Scientist: The target is a bacterial DUF2284 domain-containing protein, with this sequence: MIDDKNALSLFEEMRKVATKEKALVEVINPSDIEVRESVRLKCLIPLCEYYGVCRLCPPHLPPLSEIRAALRFYHVGVLVALKFPLSEVDLEKFHHDFSYELKLLDLVHRLENIAQSAGCREAIGLVVGGCKLCPTCAPPDEPCLHPYKARPSPEGLGIDIMGLALKSGLIVQWPPKESVVLIGLILF

The starting minibinder is: SIIEEYRRLIREYPTLPEEVREFLLEVLDEYEEEYGPDDPGIEEELDRQLKENYPEWYYYSHRQ

Predicted structure:
Amino acid sequence: MIDDKNALSLFEEMRKVATKEKALVEVINPSDIEVRESVRLKCLIPLCEYYGVCRLCPPHLPPLSEIRAALRFYHVGVLVALKFPLSEVDLEKFHHDFSYELKLLDLVHRLENIAQSAGCREAIGLVVGGCKLCPTCAPPDEPCLHPYKARPSPEGLGIDIMGLALKSGLIVQWPPKESVVLIGLILF
Amino acid sequence: SIIEEYRRLIREYPTLPEEVREFLLEVLDEYEEEYGPDDPGIEEELDRQLKENYPEWYYYSHRQ
């Protein structure tokens, strides 16, 4: 378990890394995280192309009771916010541009490694959307090809990431006008 | 029922925009009246209605 001085130093290191990538970070208390079955509705309405296809998406993920139990292990959370610029003239191009999701994954992966190297061996990152590391996800009965980097989304786990972001003072507006805010989470 | 389960989930989703929530609840009510509470076609109808009436939500919801 990390003490307060080490947690502050770790957060400041994460903040420096995130700032270089023009991302914002905020500390959250994991006890503020809500896990709800209805959050998974985002994967079904509209139906996400990764539903049932990606091993890190529903229905392949653990029951919510197990997700809630696992969250109690963590004592510090860090939200990571990255803005994806929005083109108002072409929804189809925006819909297929995953460059910022991959940037968020790389960033979250680096922050996760910082926590793990500092002794938080159970540190884990959560990212946005279905996994984009393979052209086709390995079948669920075979091992993942990228076990150290592939990560689920908060919503796939039933985590109300948008509610958590609002509680932390991040402003997310609907409908998006100039940008979409992509939000990841590191727990340690 | 299928319709009752979707109604519960749509009502409980904490950050669904209220105009979209109200719209989806209306789609469920109209679909249930025409096809009954357990017609599995509701899933495709919800998808179609969102794409037609709330395309920004349709395309952005998995990204935010």

Colleague: All structures and binding changes here are computed, not measured.

Scientist: Gain, loss or no change from Y6Q in the binder?

Colleague: A predicted loss. Tyr6, in the first helix, rests against the target's Leu41 and Ile45, while the glutamine variant has no reliable pose. A smaller, polar side chain probably covers that hydrophobic patch less well.

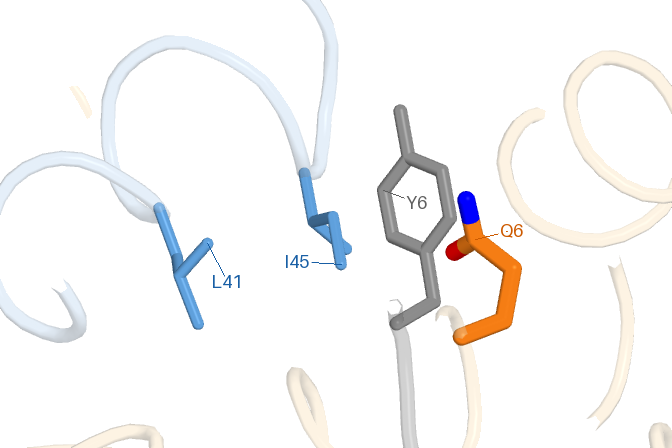
Y6Q beside the target's Leu41 and Ile45, with the old side chain gray, the new one orange and target residues blue. Throughout, dashed lines are the polar contacts of just the one model drawn; the description keeps to bonds found in a majority of the models.

Scientist: Could you tell me whether Y60F tends to improve or spoil binding?

Colleague: It is predicted to improve it, and becomes the baseline. In the fourth helix, Tyr60 meets the target's Leu86, Leu91, Phe94 and Pro176. Phenylalanine keeps these and adds Val89 and Val180, while the binder's Gln64 gains a hydrogen bond to the target's Val181 backbone. Such a nonpolar pocket plausibly prefers a ring without a hydroxyl.

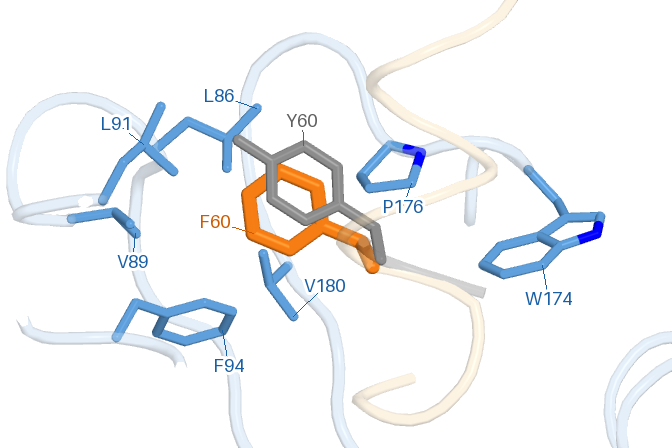
Y60F among the target's Leu86, Val89, Leu91, Phe94, Pro176 and Val180.

Scientist: Is R63F worth synthesizing for tighter binding?

Colleague: No, it is expected to bind worse. Arg63, in the binder's tail, forms a salt bridge with the target's Glu101 and hydrogen bonds to the backbone of Phe94 and Asp97. Phenylalanine still touches Phe94 and Glu101 but loses those polar links and a contact with Phe98. Packing gained elsewhere apparently cannot compensate.

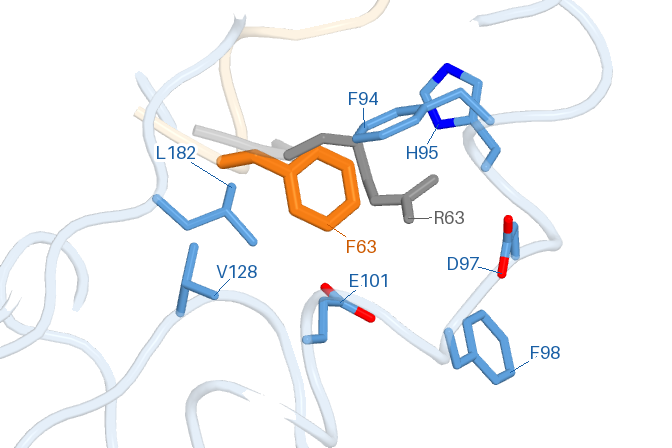
R63F near the target's Phe94, Asp97, Phe98 and Glu101.

Scientist: Gain or loss from Y13L?

Colleague: A computed loss. Tyr13, in the loop after the first helix, lies against the target's Ser38, Val39 and Leu41. With leucine, the binder's placement is uncertain. It is hydrophobic, but may not reproduce the tyrosine's fit.

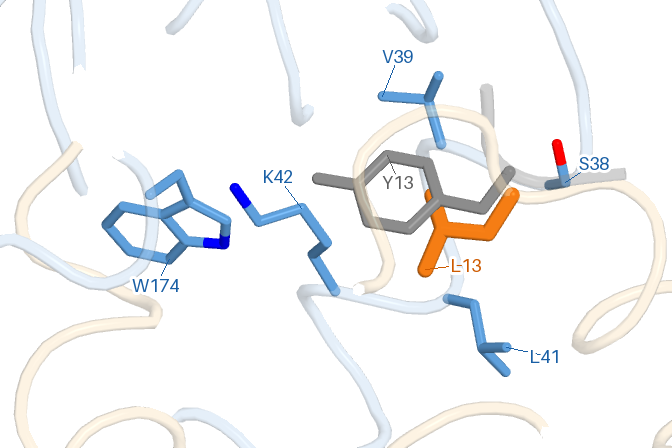
Y13L beside the target's Ser38, Val39 and Leu41.

Scientist: Do R8A and Y13D together help or hurt?

Colleague: They hurt badly in the prediction, and no dependable pose emerges. Alanine cannot form the salt bridge from the binder's Arg8 to the target's Glu37, and aspartate puts a charge where Tyr13 packed. Either could be responsible.

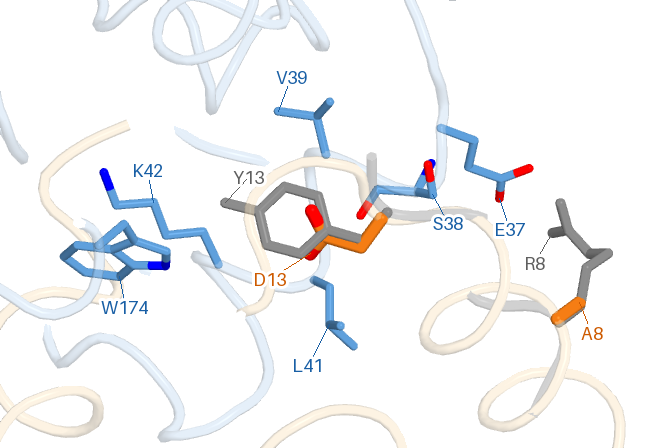
Y13D and R8A laid onto the baseline's pose, near the target's Glu37, Ser38, Val39 and Leu41.

Scientist: Would Y13W be worth making?

Colleague: No, its predicted binding is weaker, with no clear binding mode. Tryptophan remains aromatic, but its larger rings may fit poorly against the target's Ser38, Val39 and Leu41.

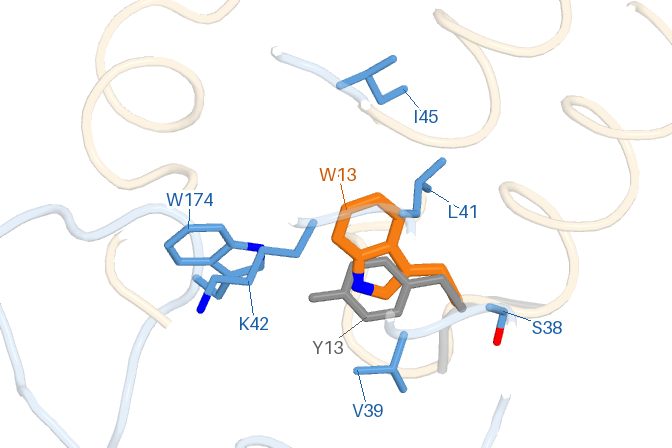
Y13W laid onto the baseline's pose, beside the target's Ser38, Val39, Leu41 and Lys42.

Scientist: And Y13F: gain, loss or no change?

Colleague: A predicted loss, again without a trustworthy pose. Only the hydroxyl is removed, which suggests that this position needs tyrosine specifically. Its packing contacts don't explain why.

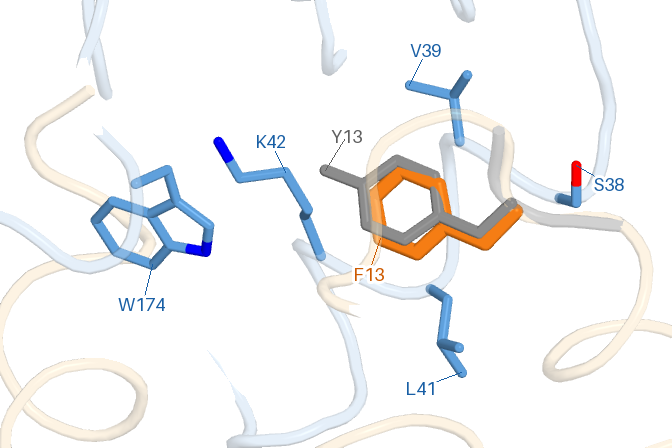
Y13F next to the target's Ser38, Val39 and Leu41.

Scientist: Does R8K tend to improve or spoil binding?

Colleague: It is expected to spoil it, and the complex is poorly defined. Lysine keeps the positive charge in the first helix, so the salt bridge to the target's Glu37 may depend on arginine's reach and forked tip.

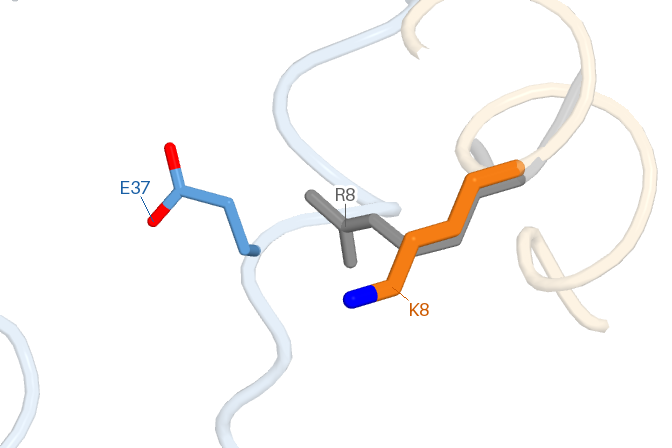
R8K with the target's Glu37.

Scientist: Should I synthesize L9I with F60K?

Colleague: No, predicted binding is far worse, with no settled pose. The binder's Leu9 contacts the target's Glu37, Ser38 and Leu41, and isoleucine branches differently. Lysine at 60 would bring a charge into the nonpolar pocket. That looks costly, though the two effects can't be separated.

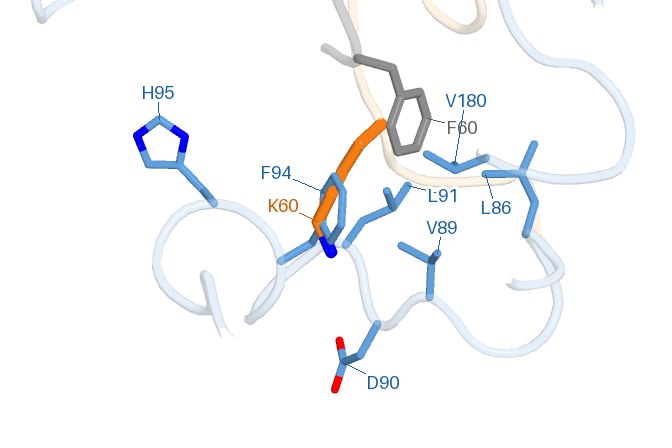
F60K laid onto the baseline's pose, among the target's Leu86, Val89, Leu91, Phe94 and Val180.

Scientist: Gain or loss from P14D?

Colleague: A large predicted loss. Pro14 sits against the target's Arg36. Aspartate might seem a natural partner for arginine, but the variant cannot be placed reliably. Proline's rigidity may be what shapes this binder loop.

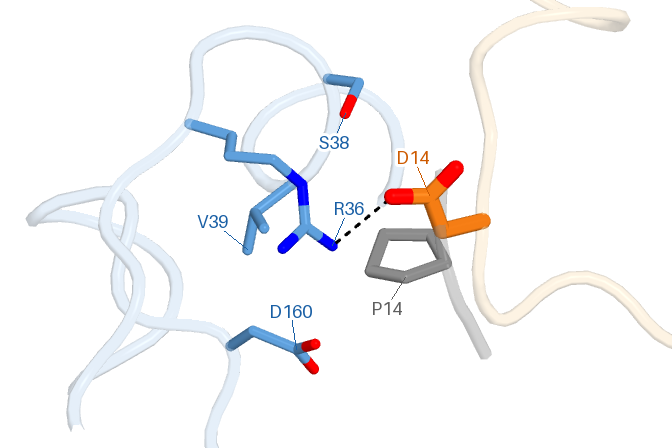
P14D near the target's Arg36, Ser38, Val39 and Asp160.

Scientist: I'd like to know whether I10L improves or spoils binding.

Colleague: It spoils it severely in the model. Ile10, in the first helix, touches the target's Leu41, whereas the leucine variant has no convincing pose. The two are equally large, so branching close to the backbone may matter.

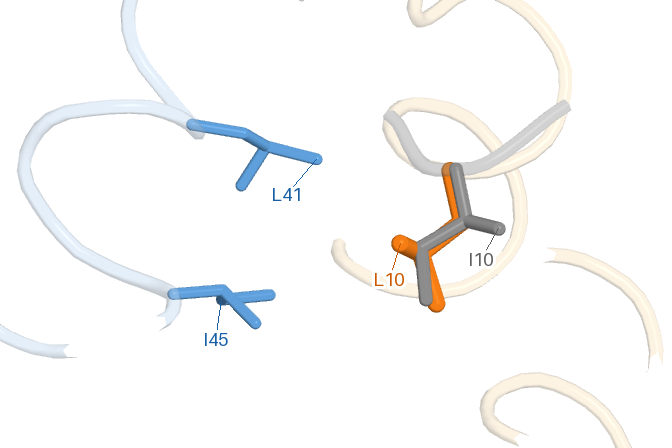
I10L beside the target's Leu41 and Ile45.

Scientist: Is T15S worth making?

Colleague: Yes, it is predicted to bind better and joins Y60F in the baseline. Thr15, in the same loop as Pro14, only packs against the target's Met162. Serine keeps that contact and adds a hydrogen bond to Asp160. Losing the methyl group may let the hydroxyl turn toward the carboxylate.

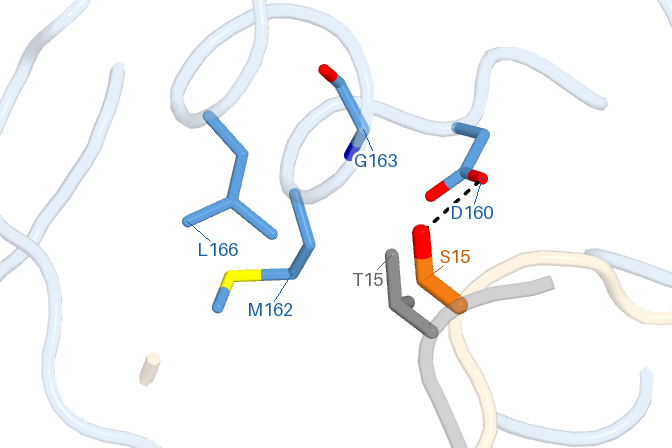
T15S near the target's Asp160, Met162 and Gly163.

Scientist: Gain, loss or no change from L9F plus L50Q?

Colleague: A large computed loss, with the pose left in doubt. Phenylalanine may crowd the spot where Leu9 meets the target's Glu37, Ser38 and Leu41. Glutamine replaces the third helix's hydrophobic Leu50, which touches the target's Ile45. Neither can be blamed alone.

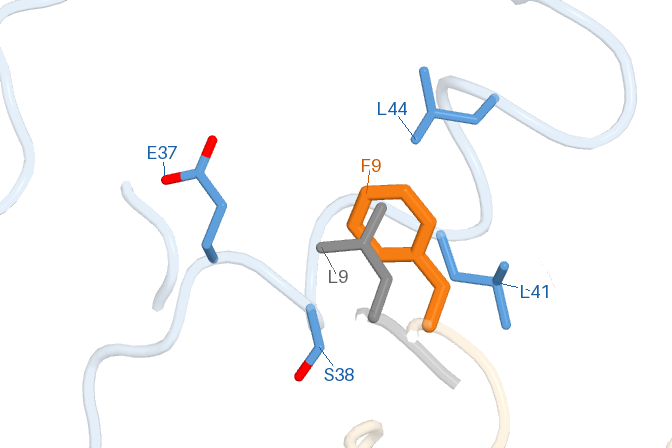
L9F beside the target's Glu37, Ser38, Leu41 and Leu44.

Scientist: Does D47T tend to help or harm binding?

Colleague: It is predicted to help, so the baseline takes it on. Asp47, in the third helix, touches the target's Pro46 and hydrogen bonds to the Leu47 backbone. Threonine keeps only the Pro46 contact, so the contacts don't explain the gain. Perhaps an uncharged residue suits this hydrophobic loop better.

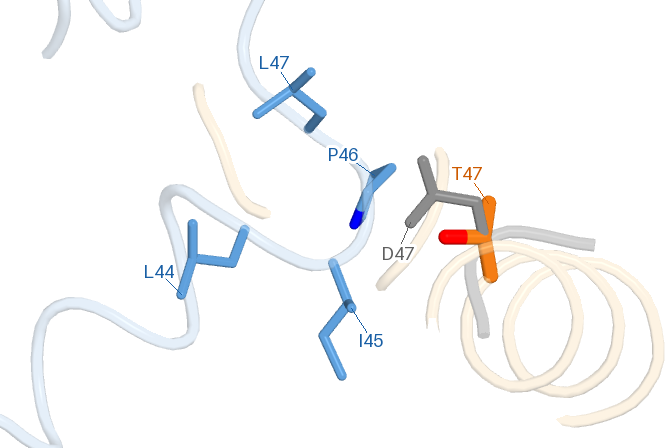
D47T by the target's Ile45, Pro46 and Leu47.

Scientist: Is E56Y worth synthesizing?

Colleague: Probably not; predicted binding is about the same, so Glu56 stays. From the fourth helix it touches the target's Pro176, and tyrosine adds Leu86, Leu91 and Lys177. The binder's Ser61 gains a hydrogen bond to the target's Lys42 backbone, but Phe60 loses its contact with Pro176. These changes may cancel.

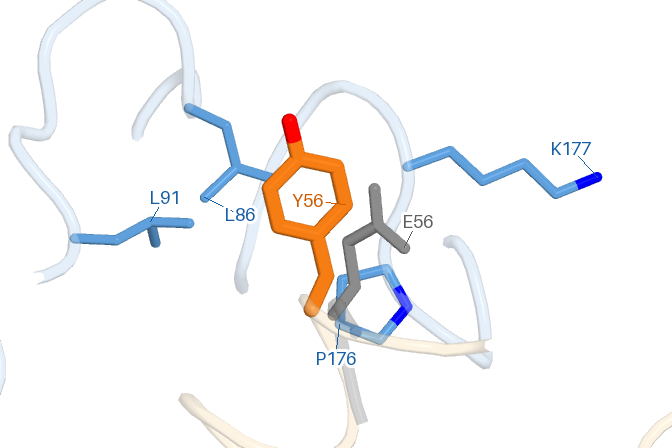
E56Y among the target's Leu86, Leu91, Pro176 and Lys177.

Scientist: Gain, loss or no change from Y6W?

Colleague: Essentially no predicted change, and Tyr6 stays. In this baseline it touches the target's Leu41, and tryptophan also reaches Leu44 and Ile45. The patch seems to accept either aromatic ring without rewarding extra size.

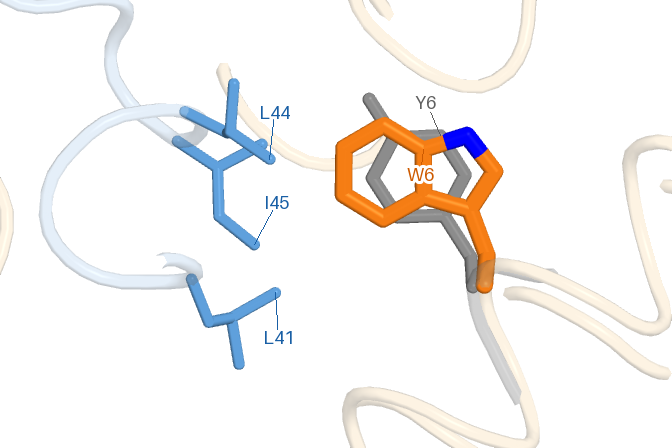
Y6W against the target's Leu41, Leu44 and Ile45.

Scientist: Do E5K and I10V together improve or spoil binding?

Colleague: They improve it in the prediction, and both are kept. Position 5 has no steady target contact before or after, although Glu5 lies near the target's Glu37 in the starting design, so lysine may ease repulsion. Val10 keeps isoleucine's early branching and its contact with the target's Leu41, while the binder's Tyr6 gains Leu44. The credit can't be divided between the mutations.

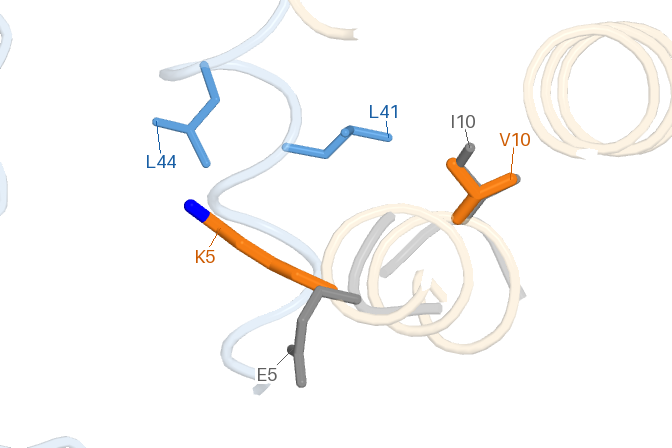
I10V and E5K, with the target's Leu41 and Leu44.

Scientist: Which design is best overall?

Colleague: That one, carrying E5K, I10V, T15S, D47T and Y60F. It is predicted to bind far better than the start, with a confidently modelled interface: SIIEKYRRLVREYPSLPEEVREFLLEVLDEYEEEYGPDDPGIEEELTRQLKENYPEWYYFSHRQ

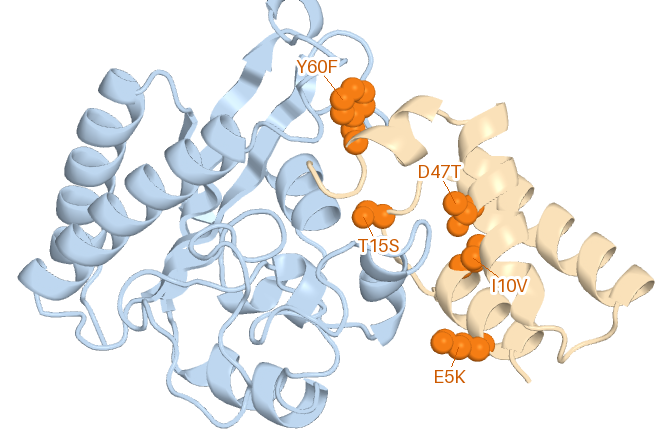
The whole final complex, with the target pale blue, the binder pale orange and the side chains that differ from the start as orange spheres.

Scientist: What does this target want from a binder?

Colleague: The predictions favor close-fitting hydrophobic cover for the target's Leu41 and Ile45: an aromatic at binder position 6 and an early-branching residue at 10, with Leu9 and Leu50 retained, though those two changed only in pairs. In the following loop they favor Tyr13, Pro14 and a serine at 15 that bonds to the target's Asp160.

They also favor threonine at 47 beside the target's Pro46, phenylalanine at 60 in the nonpolar pocket, and Arg63 paired with the target's Glu101. Arginine is preferred over lysine at 8, although its salt bridge is not among the final design's contacts.

They argue against polar residues at the hydrophobic contacts and against assuming that similar side chains are interchangeable, especially at 10 and 13. Extra bulk at 6 or 56 adds contacts without a predicted benefit.